# Substitutions in a minibinder against a Flavobacterium Hpt domain-containing protein

Target, an Hpt domain-containing protein from an unclassified Flavobacterium: MAKKNTAEQLKEVREGVNENQKALEKCHNDLKIANKKVDKSIVDKEKVSIALKSDLEEMMFTISHRVRSSVANILAISTLINEDDTIEADELKEMINIIFTSAESLNKATEELSKFIRNRKNKLQPK

Starting binder, 69 residues: SRFRRAFRAIARSSSDPEAGRELLALLEDAEERGRSEELEARIVRLFREYSFGDISLEEYRELIREELA

The target's site is mostly helical. It includes a basic stretch (His65, Arg66, Arg68), a polar and hydrophobic middle (Ser69, Asn73, Ile77, Ile98, Thr101, Ser102) and an acidic cluster (Asp84, Asp90, Glu91, Glu94). Nothing here is measured: all structures and effects on binding are computed predictions.

Substitutions are always in the binder. Each variant is built on and compared with the current lead, initially the starting design.

## Arginine 48 to leucine

Arg48, in helix 3, hydrogen-bonds to target Asn73, Thr101, Ser102 and the backbone of Ile98, and rests against Ile98. Predicted engagement of the target wanes sharply with leucine. The variant has no reliable placement, perhaps because a shorter, branched side chain fits poorly where arginine reaches.

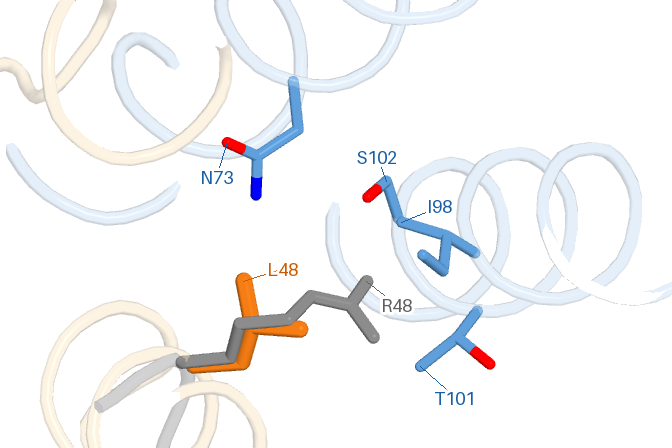
Arginine 48 to leucine near target Asn73, Ile98, Thr101 and Ser102, with the old side chain gray, the new one orange and target residues blue. Each close-up shows one of several predicted models, with close polar atoms joined by dashes; the text follows the consensus of the predictions, so the two can differ.

## Arginine 5 to tyrosine and alanine 9 to valine

In helix 1, Arg5 forms salt bridges with target Asp84 and Glu91 and hydrogen-bonds to Thr86, while Ala9 grazes Ala76, Ile77 and Leu80. This binder is predicted to be a far weaker hit than the current lead. Its position on the target is uncertain. Valine could crowd the interface, but either substitution may be responsible.

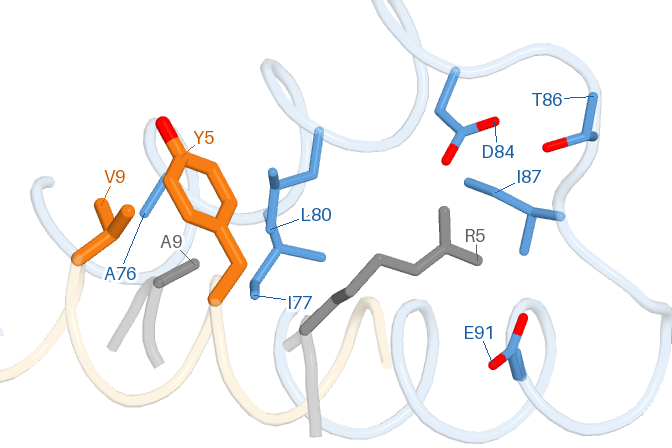
Arginine 5 to tyrosine and alanine 9 to valine near target Ile77, Leu80, Asp84 and Glu91.

## Alanine 6 to lysine and phenylalanine 52 to leucine

Ala6, in helix 1, sits against target Met95. Phe52, in helix 3, lies on target Ser69, Ser102 and Ser105, and its backbone hydrogen-bonds to Arg66. Following these substitutions, predicted binding is greatly reduced, and no dependable complex emerges. Lysine puts charge beside a hydrophobic residue and leucine gives up a broad ring, so either could do harm.

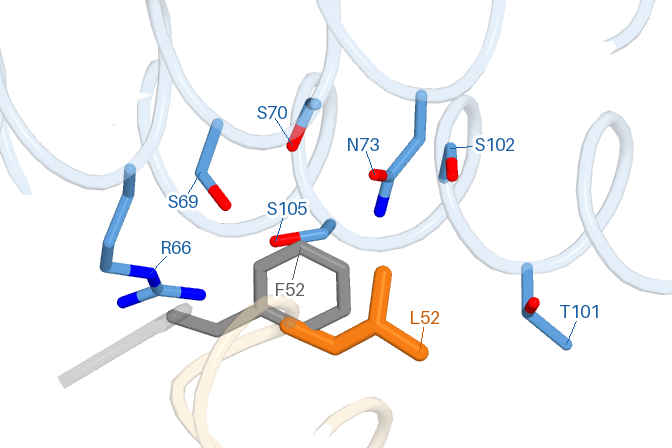
Phenylalanine 52 to leucine near target Arg66, Ser69, Ser102 and Ser105.

## Alanine 9 to tyrosine and isoleucine 10 to histidine

In helix 1, Ala9 skims target Ala76, Ile77 and Leu80, and Ile10 nestles against Asn73 and Ile98. With both replaced, the binder is expected to grip far worse. The docking is unresolved, and two rings may simply be too bulky here, though their effects cannot be separated.

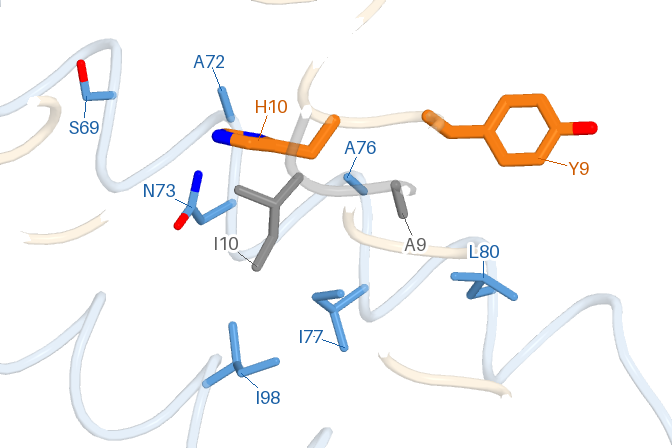
Alanine 9 to tyrosine and isoleucine 10 to histidine, overlaid on the earlier pose near target Asn73, Ala76, Ile77 and Ile98.

## Phenylalanine 52 to proline

Phe52 covers target Ser69, Ser102 and Ser105 and bonds through its backbone to Arg66. Predicted binding by the proline variant trails the current lead by a wide margin, with no trustworthy pose. Proline removes the aromatic surface and may also distort the end of helix 3.

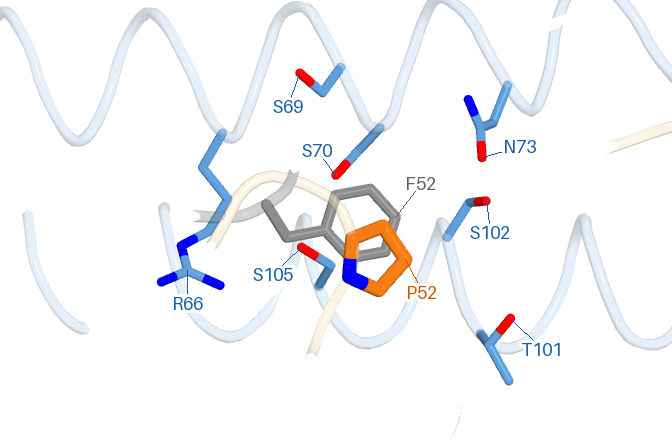
Phenylalanine 52 to proline, overlaid on the earlier pose near target Arg66, Ser69, Ser102 and Ser105.

## Arginine 33 to glutamine

Arg33, in helix 2, makes no lasting contact with the target. Modelled engagement wanes with glutamine. The new residue also stays clear of the target, so contacts do not explain the loss.

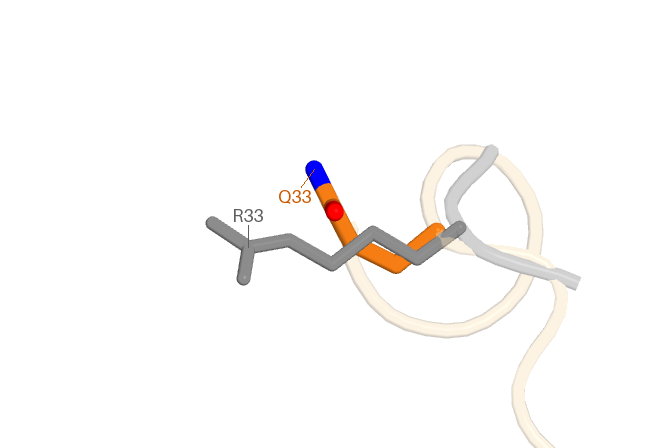
Arginine 33 to glutamine, with no target residue close enough to draw.

## Arginine 5 to histidine and phenylalanine 52 to leucine

Arg5 holds target Asp84, Thr86 and Glu91, while Phe52 meets Arg66, Ser69, Ser102 and Ser105. The variant is a much weaker predicted hit than the current lead and cannot be placed with confidence. Leucine 52 has now appeared in two poor variants, which casts suspicion on it without isolating it.

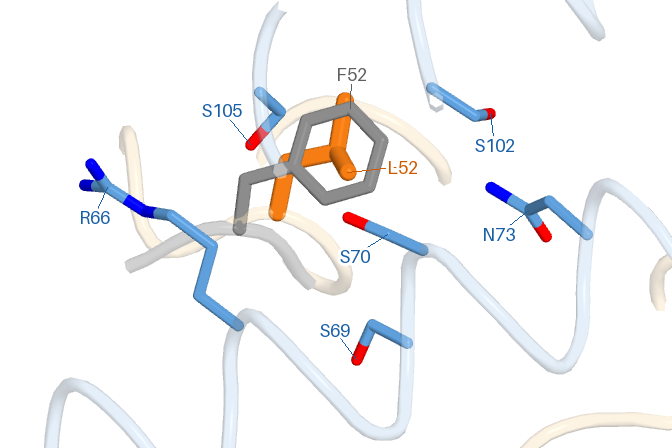
Phenylalanine 52 to leucine near target Arg66, Ser69, Ser102 and Ser105.

## Arginine 5 to leucine

This time only Arg5 changes, giving up its links to target Asp84, Thr86 and Glu91. Predicted binding is essentially unaltered, and the current lead stays.

Leu5 only brushes target Leu80. Binder Arg2 leaves its salt bridge with target Asp90 for one with Asp84 and a hydrogen bond to Thr86, while binder Ala6 loses target Met95. The neighbouring arginine seems to compensate, so lost salt bridges alone probably do not explain the earlier position 5 results.

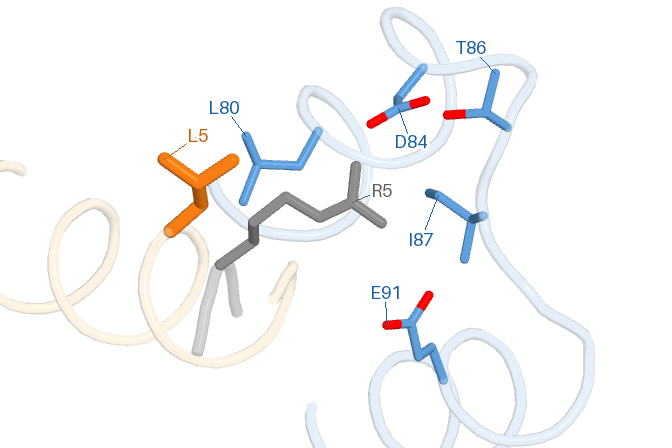
Arginine 5 to leucine near target Leu80, Asp84, Thr86 and Glu91.

## Serine 13 to proline

Ser13, in helix 1, lightly contacts target Ala72, Asn73 and Ala76. With proline, the binder is predicted to grip much worse and finds no settled position. Proline cannot donate a helical backbone hydrogen bond, so a disturbed helix is a plausible cause.

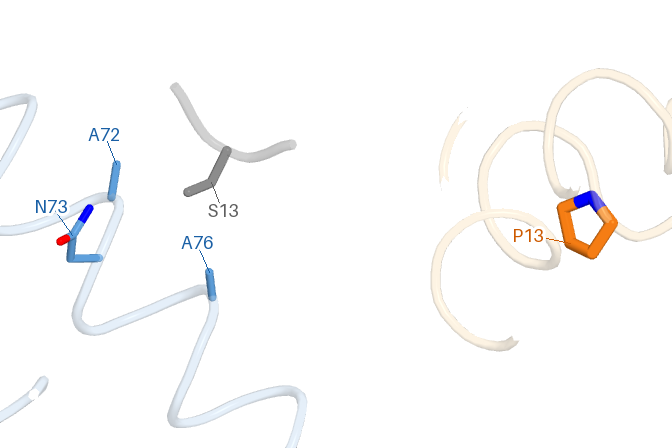
Serine 13 to proline, overlaid on the earlier pose near target Ala72, Asn73 and Ala76.

## Serine 51 to alanine

Ser51, in helix 3, makes backbone hydrogen bonds with target His65 and Ser69. Computed binding by the alanine variant falls far behind the current lead, and its pose is doubtful. Alanine has the same backbone, so these contacts do not explain the result. The serine hydroxyl may help maintain the local shape.

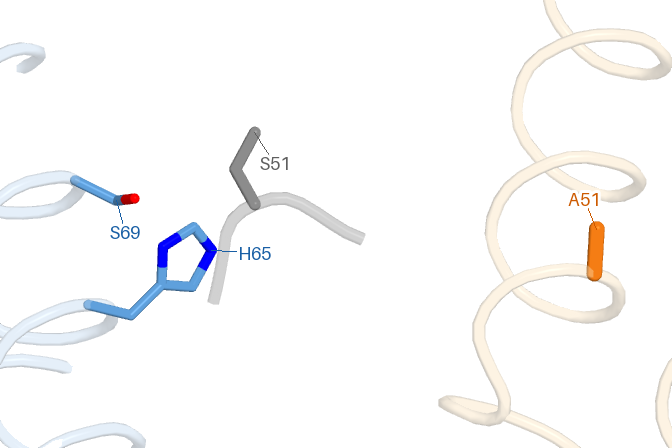
Serine 51 to alanine, overlaid on the earlier pose near target His65 and Ser69.

## Phenylalanine 3 to leucine and isoleucine 10 to tyrosine

Phe3, in the N-terminal loop, lies across target Asp90, Glu91 and Glu94, and Ile10 meets Asn73 and Ile98. Predicted engagement wanes steeply, leaving no credible arrangement of the complex. Lost surface at position 3, added bulk at position 10, or both could account for it.

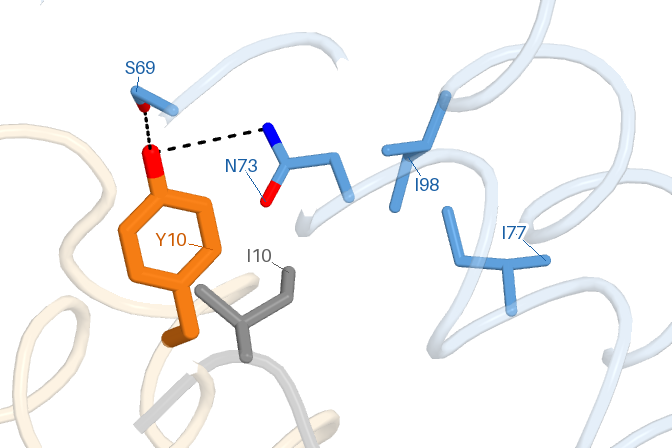
Isoleucine 10 to tyrosine near target Ser69, Asn73, Ile77 and Ile98.

## Tyrosine 50 to glutamate

Tyr50, in helix 3, has only glancing contact with target His65. With glutamate, the binder is predicted to be a far weaker hit, without a dependable pose. So faint a contact explains little, and the ring may instead support the binder's own fold.

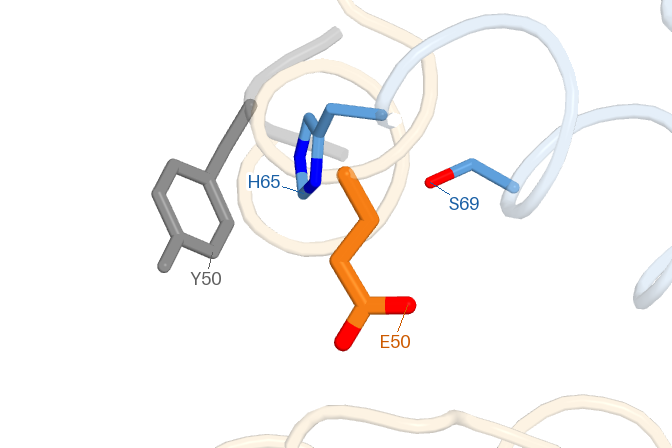
Tyrosine 50 to glutamate, overlaid on the earlier pose near target His65 and Ser69.

## Serine 15 to leucine

Ser15, in the loop after helix 1, just reaches target His65, Arg68 and Ser69. Following the substitution, predicted binding is enhanced, and this variant becomes the current lead.

Leu15 settles against target Arg68 and Ser69. Arginine has a hydrocarbon stem beneath its charged tip, and leucine probably covers surface there that serine leaves exposed.

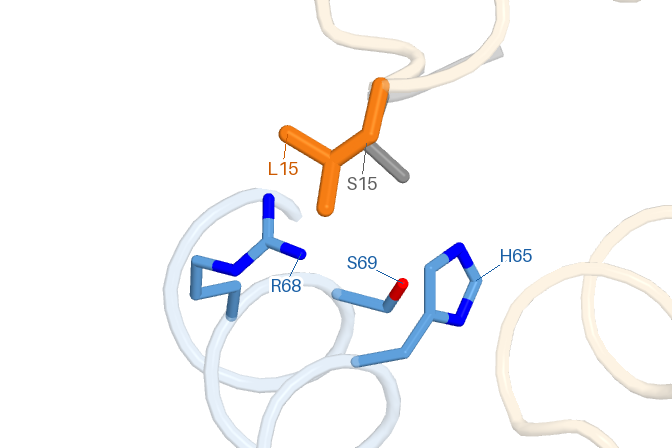
Serine 15 to leucine near target His65, Arg68 and Ser69.

## Phenylalanine 3 to arginine and alanine 9 to asparagine

In the new lead, Phe3 rests on target Glu91 and Glu94, and Ala9 skirts Ala76, Ile77 and Leu80. With these substitutions, the binder is expected to grip far worse, and its placement is unclear. Arginine might seem suited to the glutamates, but any benefit may be outweighed by losing the ring or putting polar asparagine beside hydrophobic residues.

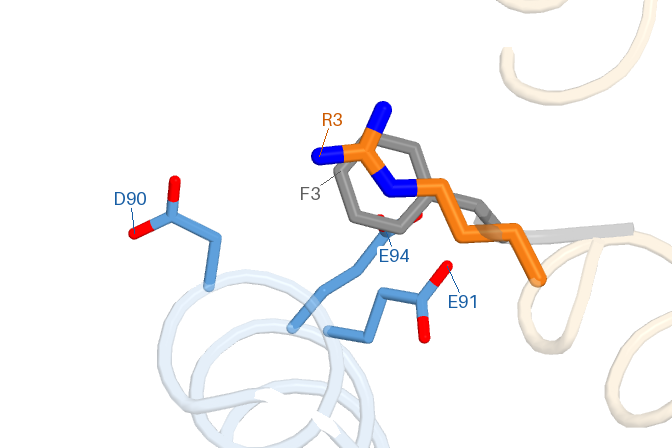
Phenylalanine 3 to arginine near target Asp90, Glu91 and Glu94.

## Phenylalanine 7 to histidine and arginine 48 to methionine

Phe7, in helix 1, has no persistent target contact. Arg48 hydrogen-bonds to target Asn73, Thr101, Ser102 and the Ile98 backbone. Predicted binding by this variant surpasses that of the current lead, and both substitutions are carried forward alongside Leu15.

His7 hydrogen-bonds to target Glu94, and Met48 lies against Ile98 and Thr101. Binder Ile10 also gains target Ile77, and binder Arg45 forms a salt bridge with target Glu94. The hydrogen bonds of Arg48 thus appear dispensable in this setting. Methionine, unbranched and flexible like arginine, may fit where leucine does not, but neither substitution can take the credit alone.

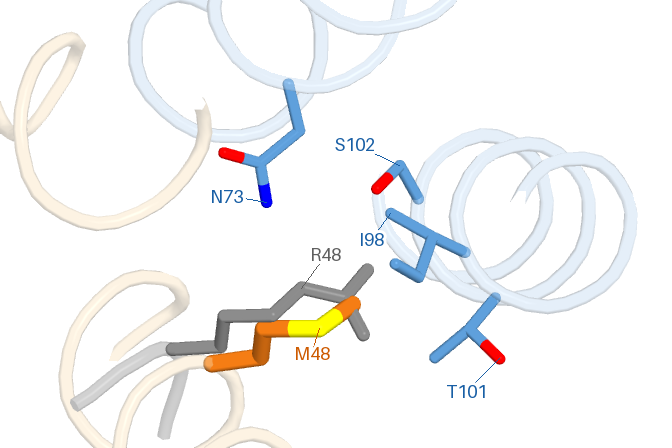
Arginine 48 to methionine near target Asn73, Ile98, Thr101 and Ser102.

## Phenylalanine 3 to isoleucine

Phe3 spans target Glu91 and Glu94. Modelled engagement wanes with isoleucine.

Ile3 keeps only target Glu94. Binder Arg2 shifts from target Asp90 toward Asp84, Thr86 and Glu91, and binder Arg5 loses its salt bridge to target Glu91. The flat ring may both cover the glutamate stems and help position the nearby arginines.

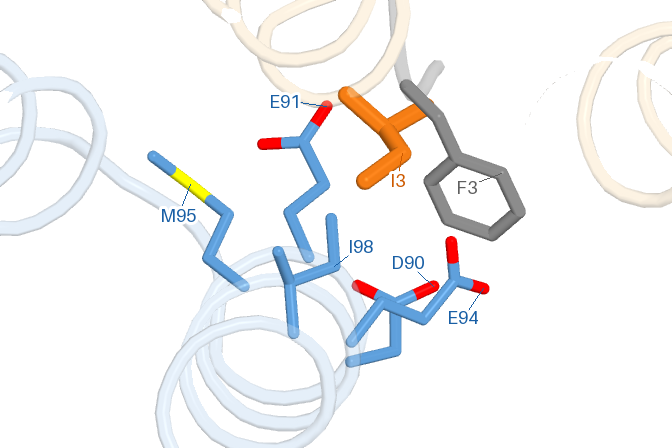
Phenylalanine 3 to isoleucine near target Asp90, Glu91 and Glu94.

## Arginine 45 to phenylalanine and serine 51 to alanine

In helix 3, Arg45 pairs with target Glu94, and the Ser51 backbone bonds to His65 and Ser69. This binder is a far weaker predicted hit than the current lead, with no convincing pose. Alanine 51 alone was very damaging earlier, so the cost of removing the salt bridge remains unknown.

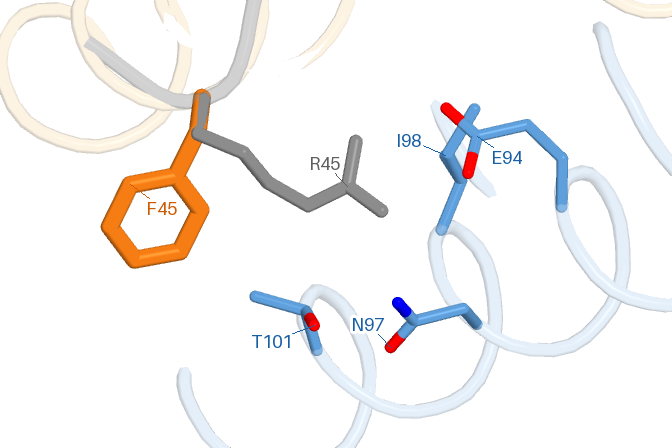
Arginine 45 to phenylalanine, overlaid on the earlier pose near target Glu94, Asn97, Ile98 and Thr101.

## Isoleucine 10 to methionine and serine 51 to leucine

Ile10 fits against target Asn73, Ile77 and Ile98, while Ser51 makes its backbone bonds to His65 and Ser69. Following these substitutions, predicted binding is greatly reduced.

Met10 retains only target Asn73. Leu51 loses the backbone bonds and merely grazes target His65, Ser69 and Asn73, while binder Leu15 loses target Ser69. The interface appears to loosen at both positions, and either substitution could be the cause.

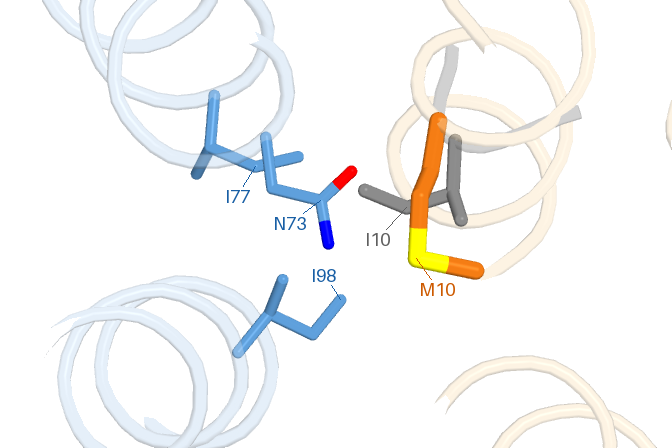
Isoleucine 10 to methionine near target Asn73, Ile77 and Ile98.

## Serine 51 to histidine and aspartate 54 to tyrosine

Ser51 bonds to target His65 and Ser69, and Asp54, in the loop after helix 3, forms salt bridges with Arg66 and Lys108. With both changed, the binder is predicted to grip far worse and cannot be reliably positioned. Losing the negative charge could matter, but so could another replacement of Ser51.

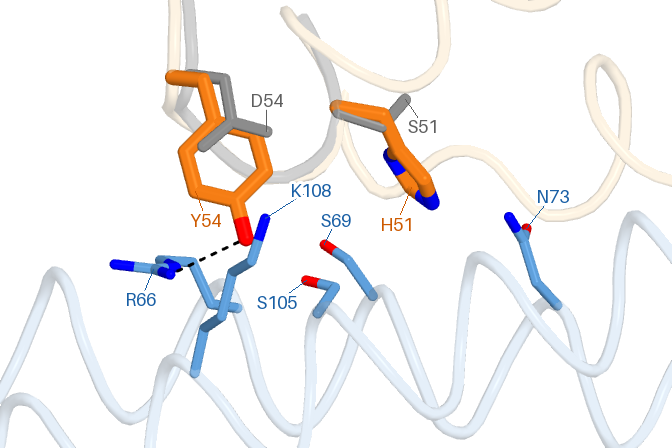
Serine 51 to histidine and aspartate 54 to tyrosine near target Arg66, Ser69 and Lys108.

## The resulting design

The best design combines serine 15 to leucine, phenylalanine 7 to histidine and arginine 48 to methionine. It is predicted to bind far better than the starting design, with a confidently modelled interface.

Final sequence: SRFRRAHRAIARSSLDPEAGRELLALLEDAEERGRSEELEARIVRLFMEYSFGDISLEEYRELIREELA

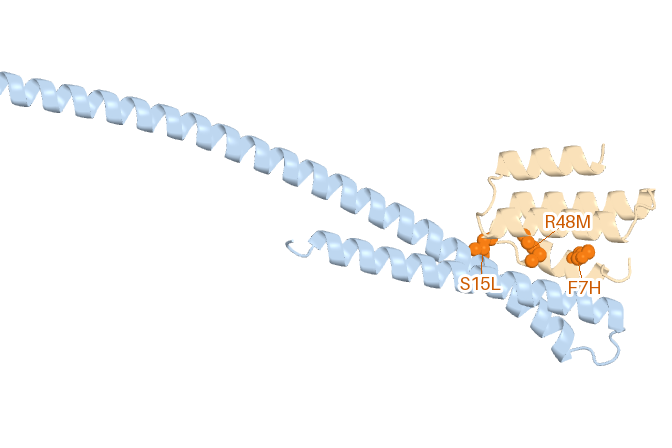
The final complex, with the target pale blue, the binder pale orange and side chains that differ from the start as orange spheres.

## What this target wants from a binder

The predictions favor well-fitted nonpolar side chains across the site: binder Leu15 on target Arg68 and Ser69, binder Ile10 against target Asn73, Ile77 and Ile98, and binder Met48 on target Ile98 and Thr101. Leu15 is the only gain traced to a single substitution, since Met48 arrives with His7. Aromatic rings appear preferred at binder position 3, over the target's glutamates, and position 52, over its serines.

Polar contacts flank this centre. Binder Arg2, Arg5, His7 and Arg45 meet the target's acidic cluster, although Arg5 can give way to leucine. Binder Asp54 meets target Arg66 and Lys108, while the backbone of binder Ser51 and Phe52 bonds to target His65, Arg66 and Ser69. Every variant replacing Ser51 fares much worse.

The predictions argue against proline at binder positions 13 and 52, leucine at 48, glutamate at 50, isoleucine at 3 and glutamine at 33. Small alanines at 6 and 9 and isoleucine at 10 also look safest, though that evidence comes only from paired substitutions.